# A nanobody against a PqqD family chaperone

The target, a PqqD family peptide modification chaperone from Shimazuella (possibly one domain of it): MSYQLHPEVKWSEVQGDHSLLDKRTGEYFGLNRTGGIVFTSLLTSKSDPEALDLVAKALHAPMEAVESMFHSFRDELLEKEILIQPKIRE

The starting nanobody, numbered sequentially along its chain: QVQLVESGGGLVQAGGSLRLSCAASRRDIEYYNVAWFRQAPGKEREFVAKISADGGSTTYGDSVKGRFTISRDNAEYLVYLQMDSLKPEDTAVYYCAARHPFIDYPSEYDFDYWGQGTQVTVSS

A model of the two together, with the target as the first chain:
């Protein structure tokens, strides 16, 4: 199961700084370093366990130390519909 | 969706104390920055206090400094606003609000999730 960026959200990265524009609302915001790591790991992984492993490695921390904050932010990104899980159309 | 619920409001005499609580329907409020705001009739919403997710940073509005204390109990998934030395000017609907600490909004007073509010009335 993988995630995609919502089609109406524009993402840019400059020197490690992540910026997002939600064209639906006109909201503009950034992600801090940890948020950017979680966000990009979710977008590049095929599963939540794979994304969590990438986050743990990037933060040089054991998985159990980052698991709760990982799930918290993943849920936040889904709640705001910044990330989606699209279905394949017939 | 995150829903916030305030409790602890009521009627109190000037000089008295009240403690407000903020709870979330999801048990992960401990991972959110939380703030209290208030709005009196006919006035703009006013910032009261905020506390970071880890509890290490607190900020207060000028009108409540020294009288109000924000704190959190992450074991119980609650954020408190202790209000001491209450004045009639503190009469308002008090709202708690939350936002995720990994998101940097342009304004430090922009919050995503809001409660419905609890009435505090301070009589002379």
């Amino acid at each position: 199961m993988s995630y995609q960026l919502h089609p109406e959200v524009k993402w840019s990265e400059v020197q490690g700084d992540h910026s997002l524009l939600d064209k639906r609302t006109g909201e503009y915001f950034g992600l801090n370093r940890t948020g950017g790591i979680v966000f990009t790991s979710l977008l590049t992984s095929k599963s939540d366990p794979e994304a969590l492993d990438l986050v743990a490695k990037a933060l040089h921390a054991p998985m159990e130390a980052v698991e709760s904050m990982f799930h918290s932010f993943r849920d936040e990104l889904l709640e705001k519909e910044i990330l989606i899980q699209p279905k394949i159309r017939e | 969706q995150v829903q916030l619920v305030e409790s602890g409001g009521g009627l109190v005499q000037a000089g008295g104390s009240l403690r407000l609580s903020c709870a979330a329907s999801r048990r992960d409020i401990e991972y959110y920055n939380v703030a209290w705001f208030r709005q009196a009739p006919g006035k703009e919403r006013e910032f009261v206090a905020k506390i970071s997710a880890d509890g290490g940073s607190t900020t207060y509005g000028d009108s409540v400094k020294g009288r109000f204390t924000i704190s959190r109990d992450n074991a119980e998934y609650l954020v408190y606003l202790q209000m001491d030395s209450l004045k009639p000017e503190d009469t308002a609907v008090y709202y708690c609000a939350a936002r995720h600490p990994f998101i940097d909004y342009p304004s430090e007073y922009d919050f995503d999730y809001w409660g419905q509010g609890t009435q505090v009335t301070v009589s002379s």

The target's site joined a strand (Glu27 to Leu31), the loop residue Asn32 and helical surfaces bearing Thr34, Gly35, Ser68, Met69, Ser72, Phe73, Glu76, Glu79 and Lys80. The binder's CDR3 met both strand and helices, while CDR1 lay against the helical face. All structures and outcomes here came from computation, not from measurement.

The starting design served as the current lead until bettered. Below, replaced residues belong to the binder, and the residues they touched to the target.

## The CDR3 tip

Trial 1 combined p.Phe102Thr and p.Tyr105Glu. Phe102 had shared a backbone hydrogen bond with Asn32 and rested against it, Thr34, Gly35, Met69 and Phe73. Tyr105 had lain on Phe29 and hydrogen-bonded to Lys80. The variant was predicted to bind far more weakly than the current lead. It could not be placed reliably; lost packing or a new carboxylate near target Glu27 may have contributed.

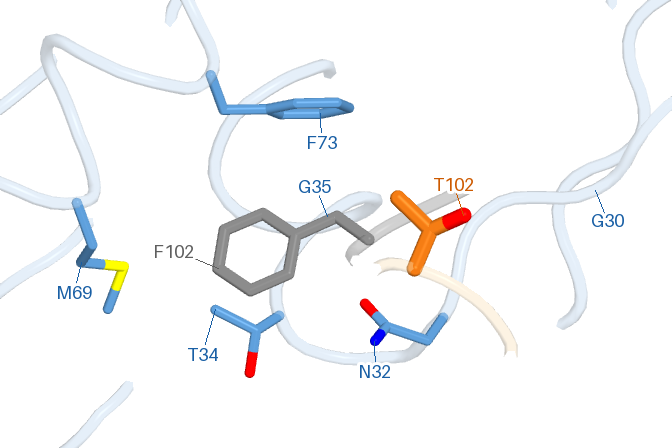
Binder p.Phe102Thr, overlaid on the earlier pose near Asn32, Met69 and Phe73, with the old side chain gray, the new orange and target residues blue. Only one of the repeated predictions is pictured each time, with dashes for its possible hydrogen bonds; a bond that most other predictions lack is treated as absent in the text.

Trial 2 introduced p.Tyr31Asn, p.Phe102Trp and p.Tyr113Arg. Tyr31 had covered Ser68 and Ser72, Phe102 had sat beside Asn32, and Tyr113 had packed and hydrogen-bonded against Glu76. Against the current lead, computed binding was far inferior. No dependable binding mode emerged. Tryptophan may have crowded its niche, but two contacting tyrosines were also gone.

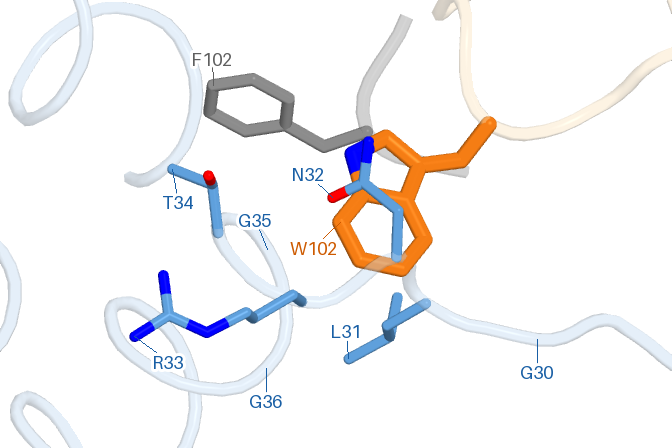
Binder p.Phe102Trp, overlaid on the earlier pose near target Asn32, Thr34 and Gly35.

Trial 3 brought p.Asp28Asn, p.Phe102Ile and p.Pro106Val. Asp28 had no lasting contact, Phe102 reached Met69 and Phe73, and Pro106 only grazed target Tyr28. These replacements were expected to weaken the complex greatly. The binder's position was uncertain; a branched side chain at 102 or the loss of proline's rigidity could have disturbed the loop.

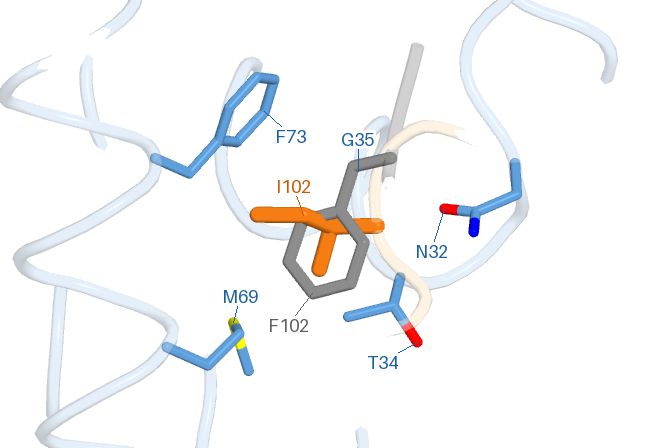
Binder p.Phe102Ile with target Asn32, Met69 and Phe73.

## The tyrosines facing the helix

Trial 4 joined p.Asp28Ala, p.Tyr32Thr and p.Asp104Arg. Asp28 had stood clear, Tyr32 had packed and hydrogen-bonded against Glu76, and Asp104 had paired backbones with Gly30. The prediction flagged this variant as probably far looser than the current lead. Arg104 kept the pairing, touched Leu31 and Asn32 and formed a salt bridge with Asp17. However, Ala28 and Thr32 held nothing steadily, binder Tyr31 left Ser68, and binder Tyr105 lost Phe29 and Lys80. The new contacts apparently could not offset those losses.

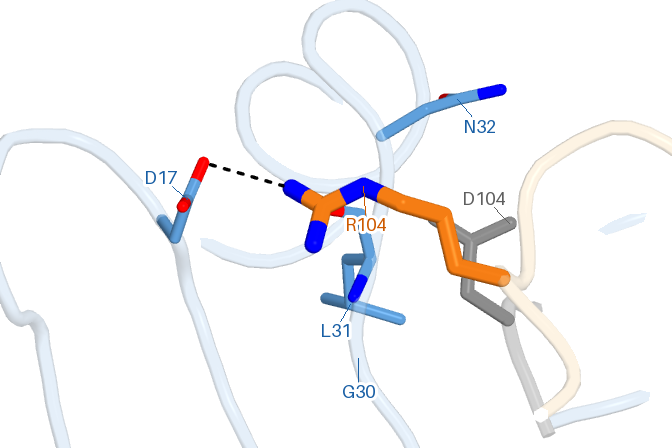
Binder p.Asp104Arg with target Asp17, Gly30, Leu31 and Asn32.

Trial 5 applied p.Tyr31Val, p.Tyr32Glu and p.Tyr113Met, exchanging the tyrosine on Ser68 and Ser72 and both tyrosines bonded to Glu76. This variant was modelled as a much weaker binder than the current lead. No trustworthy arrangement was found. Plausibly, Glu76 had lost two hydrogen-bond donors and gained a repelling neighbour.

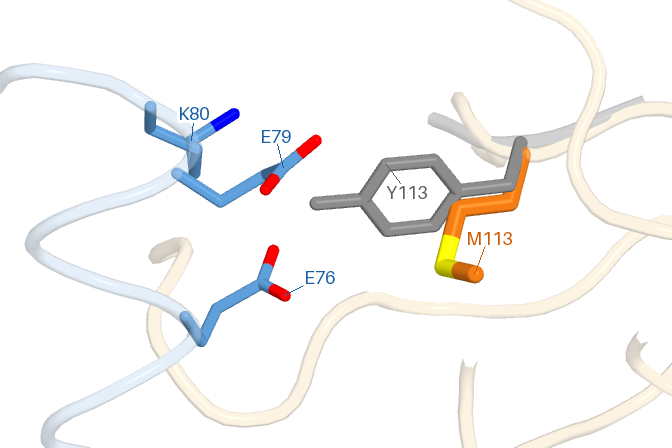
Binder p.Tyr113Met, overlaid on the earlier pose near target Glu76, Glu79 and Lys80.

Trial 6 comprised p.Arg26Lys, p.Tyr31Ser and p.Tyr113Lys. Arg26 had brushed Asp75 and Glu79, while the tyrosines had rested on the two serines and Glu76. Predicted binding fell far below the current lead's. Lys26 made no stable contact, Ser31 hydrogen-bonded to Ser68, and Lys113 formed salt bridges with Glu76 and Glu79. Yet binder Tyr32 and His100 stopped packing on Glu76, and Phe102 on Asn32. Exposed ion pairs, which compete with water, may have been poor substitutes for close packing.

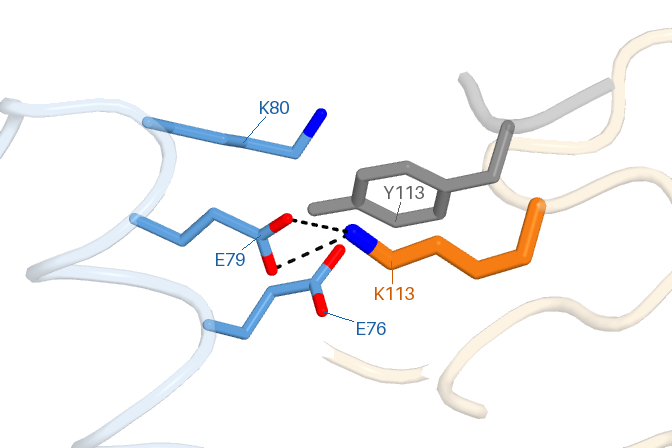
Binder p.Tyr113Lys with target Glu76, Glu79 and Lys80.

## CDR3 along the strand

Trial 7 paired p.Phe102His with p.Ile103Lys. Next to Phe102 and its niche by Asn32, Ile103 had nestled among Phe29, Phe73 and Lys80. The pair was expected to destabilize the complex severely. The model gave no reliable placement, perhaps because burying a charge between phenylalanines is costly, although histidine's share was unknown.

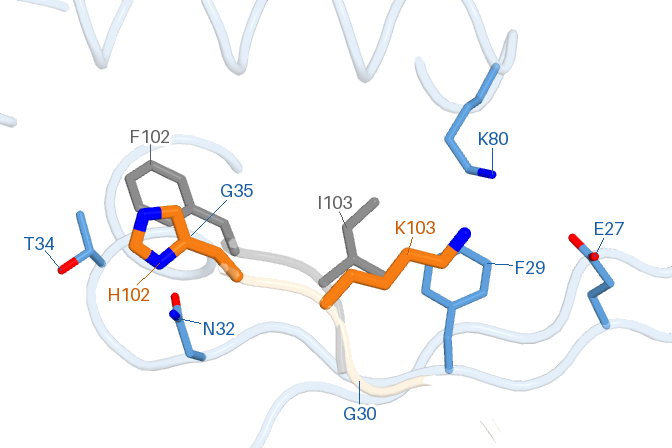
Binder p.Phe102His and p.Ile103Lys, overlaid on the earlier pose near target Phe29, Asn32 and Lys80.

Trial 8 made p.Gly56Arg in CDR2 and p.Asp110Phe in CDR3, where neither original residue had touched the target consistently. The model marked it as probably much looser than the current lead. Its binding mode was unresolved, and the contacts offered no explanation.

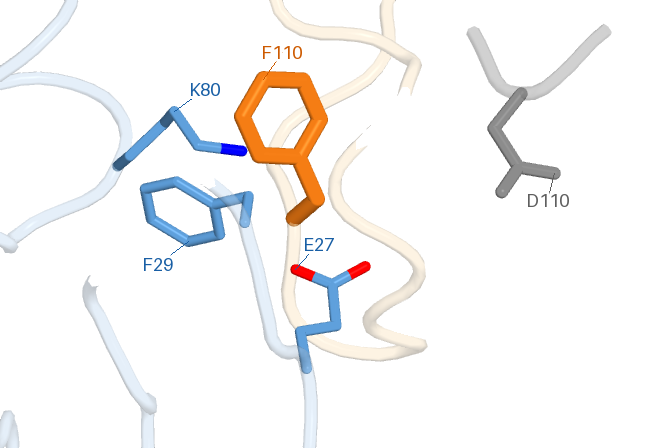
Binder p.Asp110Phe, overlaid on the earlier pose near target Glu27, Phe29 and Lys80.

Trial 9 combined p.Asp104Val and p.Tyr105Arg. Asp104 had lain against Gly30, and Tyr105 against Phe29 and Lys80. The variant was predicted to be a stronger binder than the current lead, and took its place. Val104 kept the backbone bond to Gly30 and extended its packing to Leu31 and Asn32. Arg105 stayed on Phe29 and formed a salt bridge with Glu27, despite the nearby positive charge of Lys80. Binder Asp112 no longer sat close to Glu27, and binder Val2 gained a backbone hydrogen bond to Glu79. Valine's suitability for strands and better charge matching may both have helped.

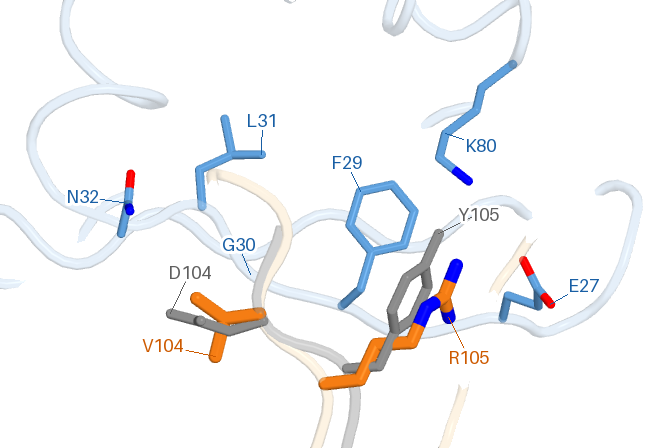
Binder p.Asp104Val and p.Tyr105Arg with target Glu27, Phe29, Gly30 and Lys80.

Trial 10 added p.Phe102His and p.Ile103Glu, replacing the two residues that met at target Phe73. Set against the current lead, now carrying Val104 and Arg105, its computed binding was greatly inferior. It could not be positioned with confidence. The hydrophobic patch under 103 seemed to suit neither charge, though both had been accompanied by His102.

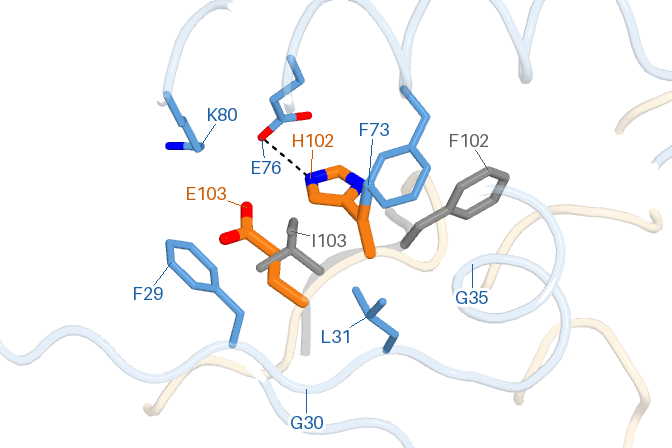
Binder p.Phe102His and p.Ile103Glu with target Phe29, Phe73 and Lys80.

Trial 11 introduced p.Arg99Ile, p.Ile103Leu and p.Ser107Arg. Only Ile103 had made steady contacts, with Phe29, Phe73 and Lys80. The set was expected to weaken the complex. Leu103 kept all three partners, while Ile99 and Arg107 found none. Binder Val2 and Tyr113 lost contact with Glu79, although Gln1 gained a hydrogen bond there, and Val104 left Leu31. A small shift in seating may have been responsible.

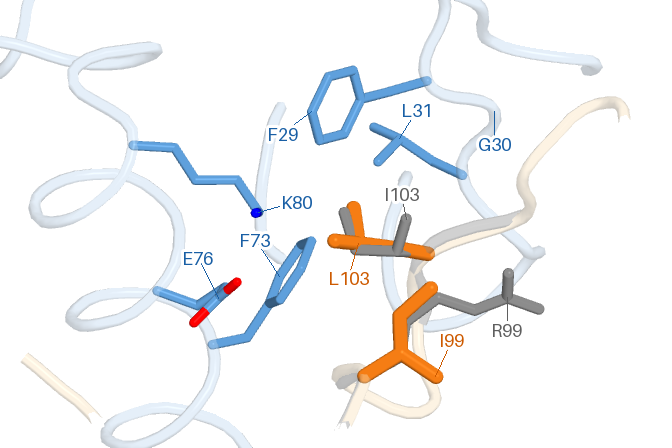
Binder p.Ile103Leu and p.Arg99Ile with target Phe29, Phe73 and Lys80.

## CDR3 between helix and strand

Trial 12 paired p.His100Ala with p.Tyr113His. His100 had hydrogen-bonded to Ser72 and leaned on Phe73 and Glu76; Tyr113 had bonded to Glu76 and covered it and Glu79. The prediction flagged a probably far looser complex than the current lead's. No credible pose resulted, perhaps because two supports on the same helix had been shortened together.

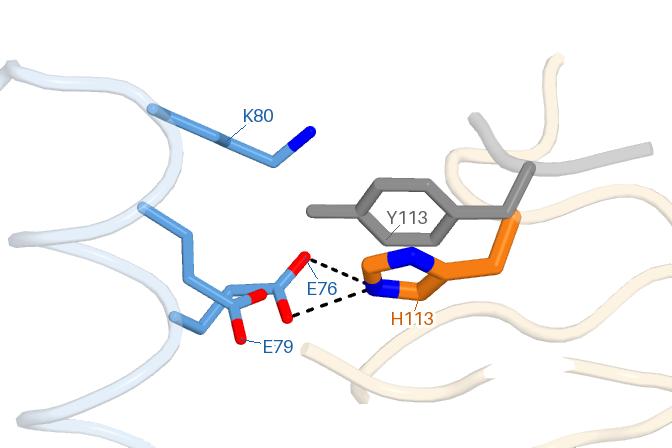
Binder p.Tyr113His with target Glu76, Glu79 and Lys80.

Trial 13 brought p.Tyr31His, p.Phe102Asn and p.Asp112Leu. Tyr31 had touched Ser68 and Ser72, Phe102 had spanned from Asn32 to Met69, and Asp112 had formed a salt bridge with Lys80 while lying near Glu76. The variant was modelled as a weaker binder than the current lead. His31 preserved the serine contacts. Asn102 gave up Thr34 and Met69 but added a hydrogen bond to Asn32. Leu112 merely packed on Lys80, while binder Ile103 lost Lys80, Arg105 lost Phe29 and Val2 lost Glu79. The missing salt bridge was a plausible, unisolated cause.

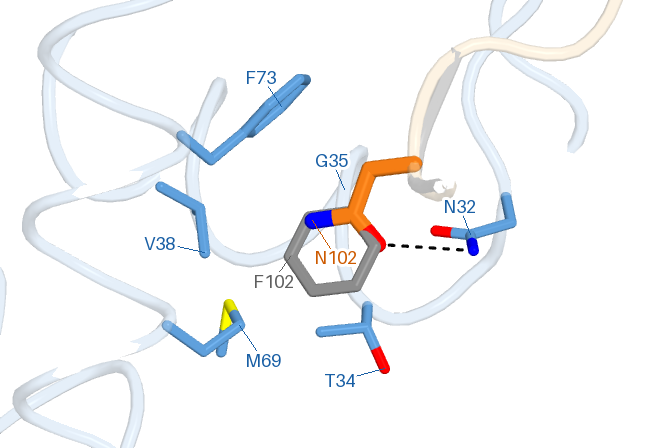
Binder p.Phe102Asn with target Asn32, Gly35 and Phe73.

Trial 14 applied p.Val104Asp, p.Arg105Tyr and p.Asp110Glu. Val104 had packed from Gly30 to Asn32, Arg105 had paired with Glu27, and Asp110 had no regular partner. Computed binding was inferior to the current lead's. Asp104 touched only Gly30, Tyr105 regained its hydrogen bond to Lys80, and binder Glu110 and Asp112 both lay near Glu27. Without arginine, that cluster of acids was probably unfavorable.

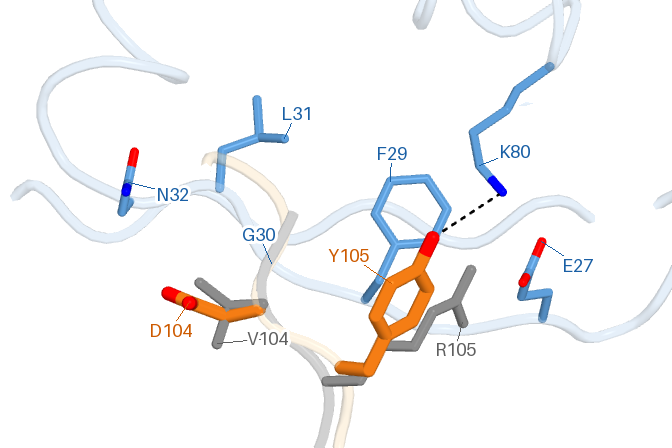
Binder p.Val104Asp and p.Arg105Tyr with target Glu27, Phe29 and Gly30.

Trial 15 joined p.Phe102Gly, p.Ile103Phe and p.Pro106Ile. Phe102 and Ile103 had flanked Phe73, while Pro106 had no lasting contact. A greatly weakened complex was expected. Gly102 retained only its backbone bond to Asn32, Ile106 stayed clear, and binder Val104 lost Leu31. Phe103 additionally reached Leu31, Glu76, Leu77 and Ile82, but that broader packing apparently did not compensate for an emptied niche and a presumably more flexible loop.

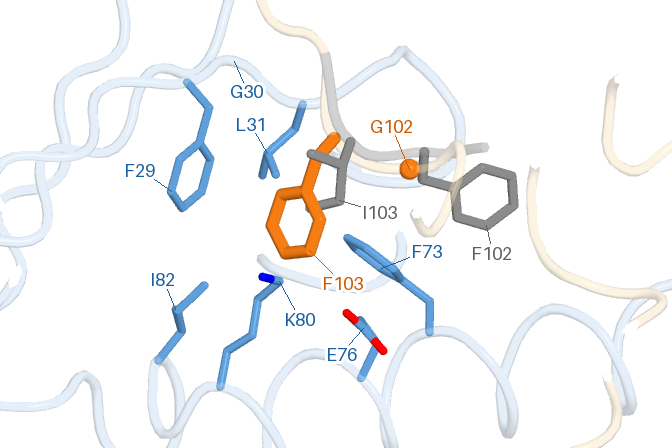
Binder p.Ile103Phe and p.Phe102Gly with target Phe29, Leu31, Phe73 and Ile82.

Trial 16 comprised p.Pro101Glu, p.Phe102Asn and p.Asp110Glu. Pro101 and Phe102 had both bonded to Asn32 through their backbones, Phe102 had also packed as far as Met69, and Asp110 had stood clear. The model marked the variant as probably tighter than the current lead, which it replaced. Both backbone bonds survived. Asn102 added a hydrogen bond to Asn32 and packed on it, Gly35 and Phe73. Binder Tyr31 reached Met69, while Glu110 made no steady contact. Asparagine's amide may have suited this partly polar niche, but Asn102 and Glu110 had each appeared in a losing variant, so the gain could be assigned only to the combination.

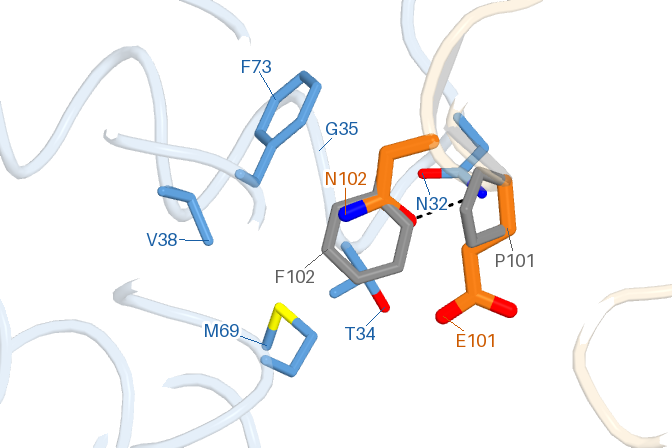
Binder p.Phe102Asn and p.Pro101Glu with target Asn32, Gly35 and Phe73.

## The whole interface

The best design came from trial 16 and carried p.Pro101Glu, p.Phe102Asn, p.Asp104Val, p.Tyr105Arg and p.Asp110Glu. Its interface was modelled with confidence, and its predicted binding far exceeded that of the start.

Its sequence: QVQLVESGGGLVQAGGSLRLSCAASRRDIEYYNVAWFRQAPGKEREFVAKISADGGSTTYGDSVKGRFTISRDNAEYLVYLQMDSLKPEDTAVYYCAARHENIVRPSEYEFDYWGQGTQVTVSS

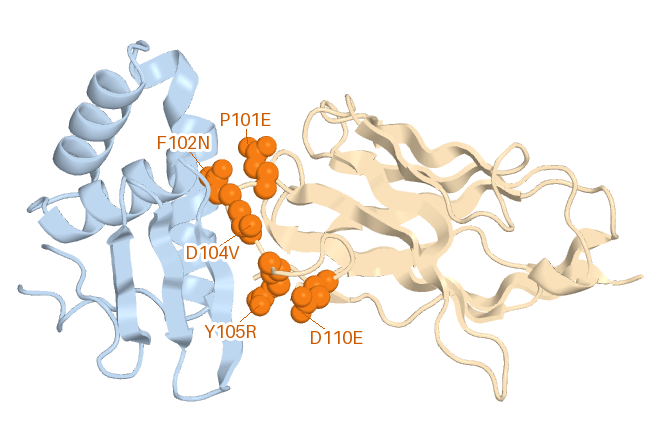
The final complex, with the target pale blue, the binder pale orange and side chains differing from the start as orange spheres.

The predictions favored a CDR3 whose backbone bonded to target Gly30 and Asn32. Binder position 102 suited asparagine or phenylalanine, and 103 suited isoleucine against Phe29 and Phe73. Valine at 104 with arginine at 105 supplied strand packing and a partner for Glu27. On the helical face, the favored designs kept binder Tyr31 over Ser68 and Ser72, Tyr32, His100 and Tyr113 around Glu76, and Asp112 paired with Lys80.

With the caveat that replacements always came in groups, the predictions disfavored other residues tried at 102, charges at 103, unpartnered acids near target Glu27, and giving up the rings on the helix, even in exchange for new salt bridges.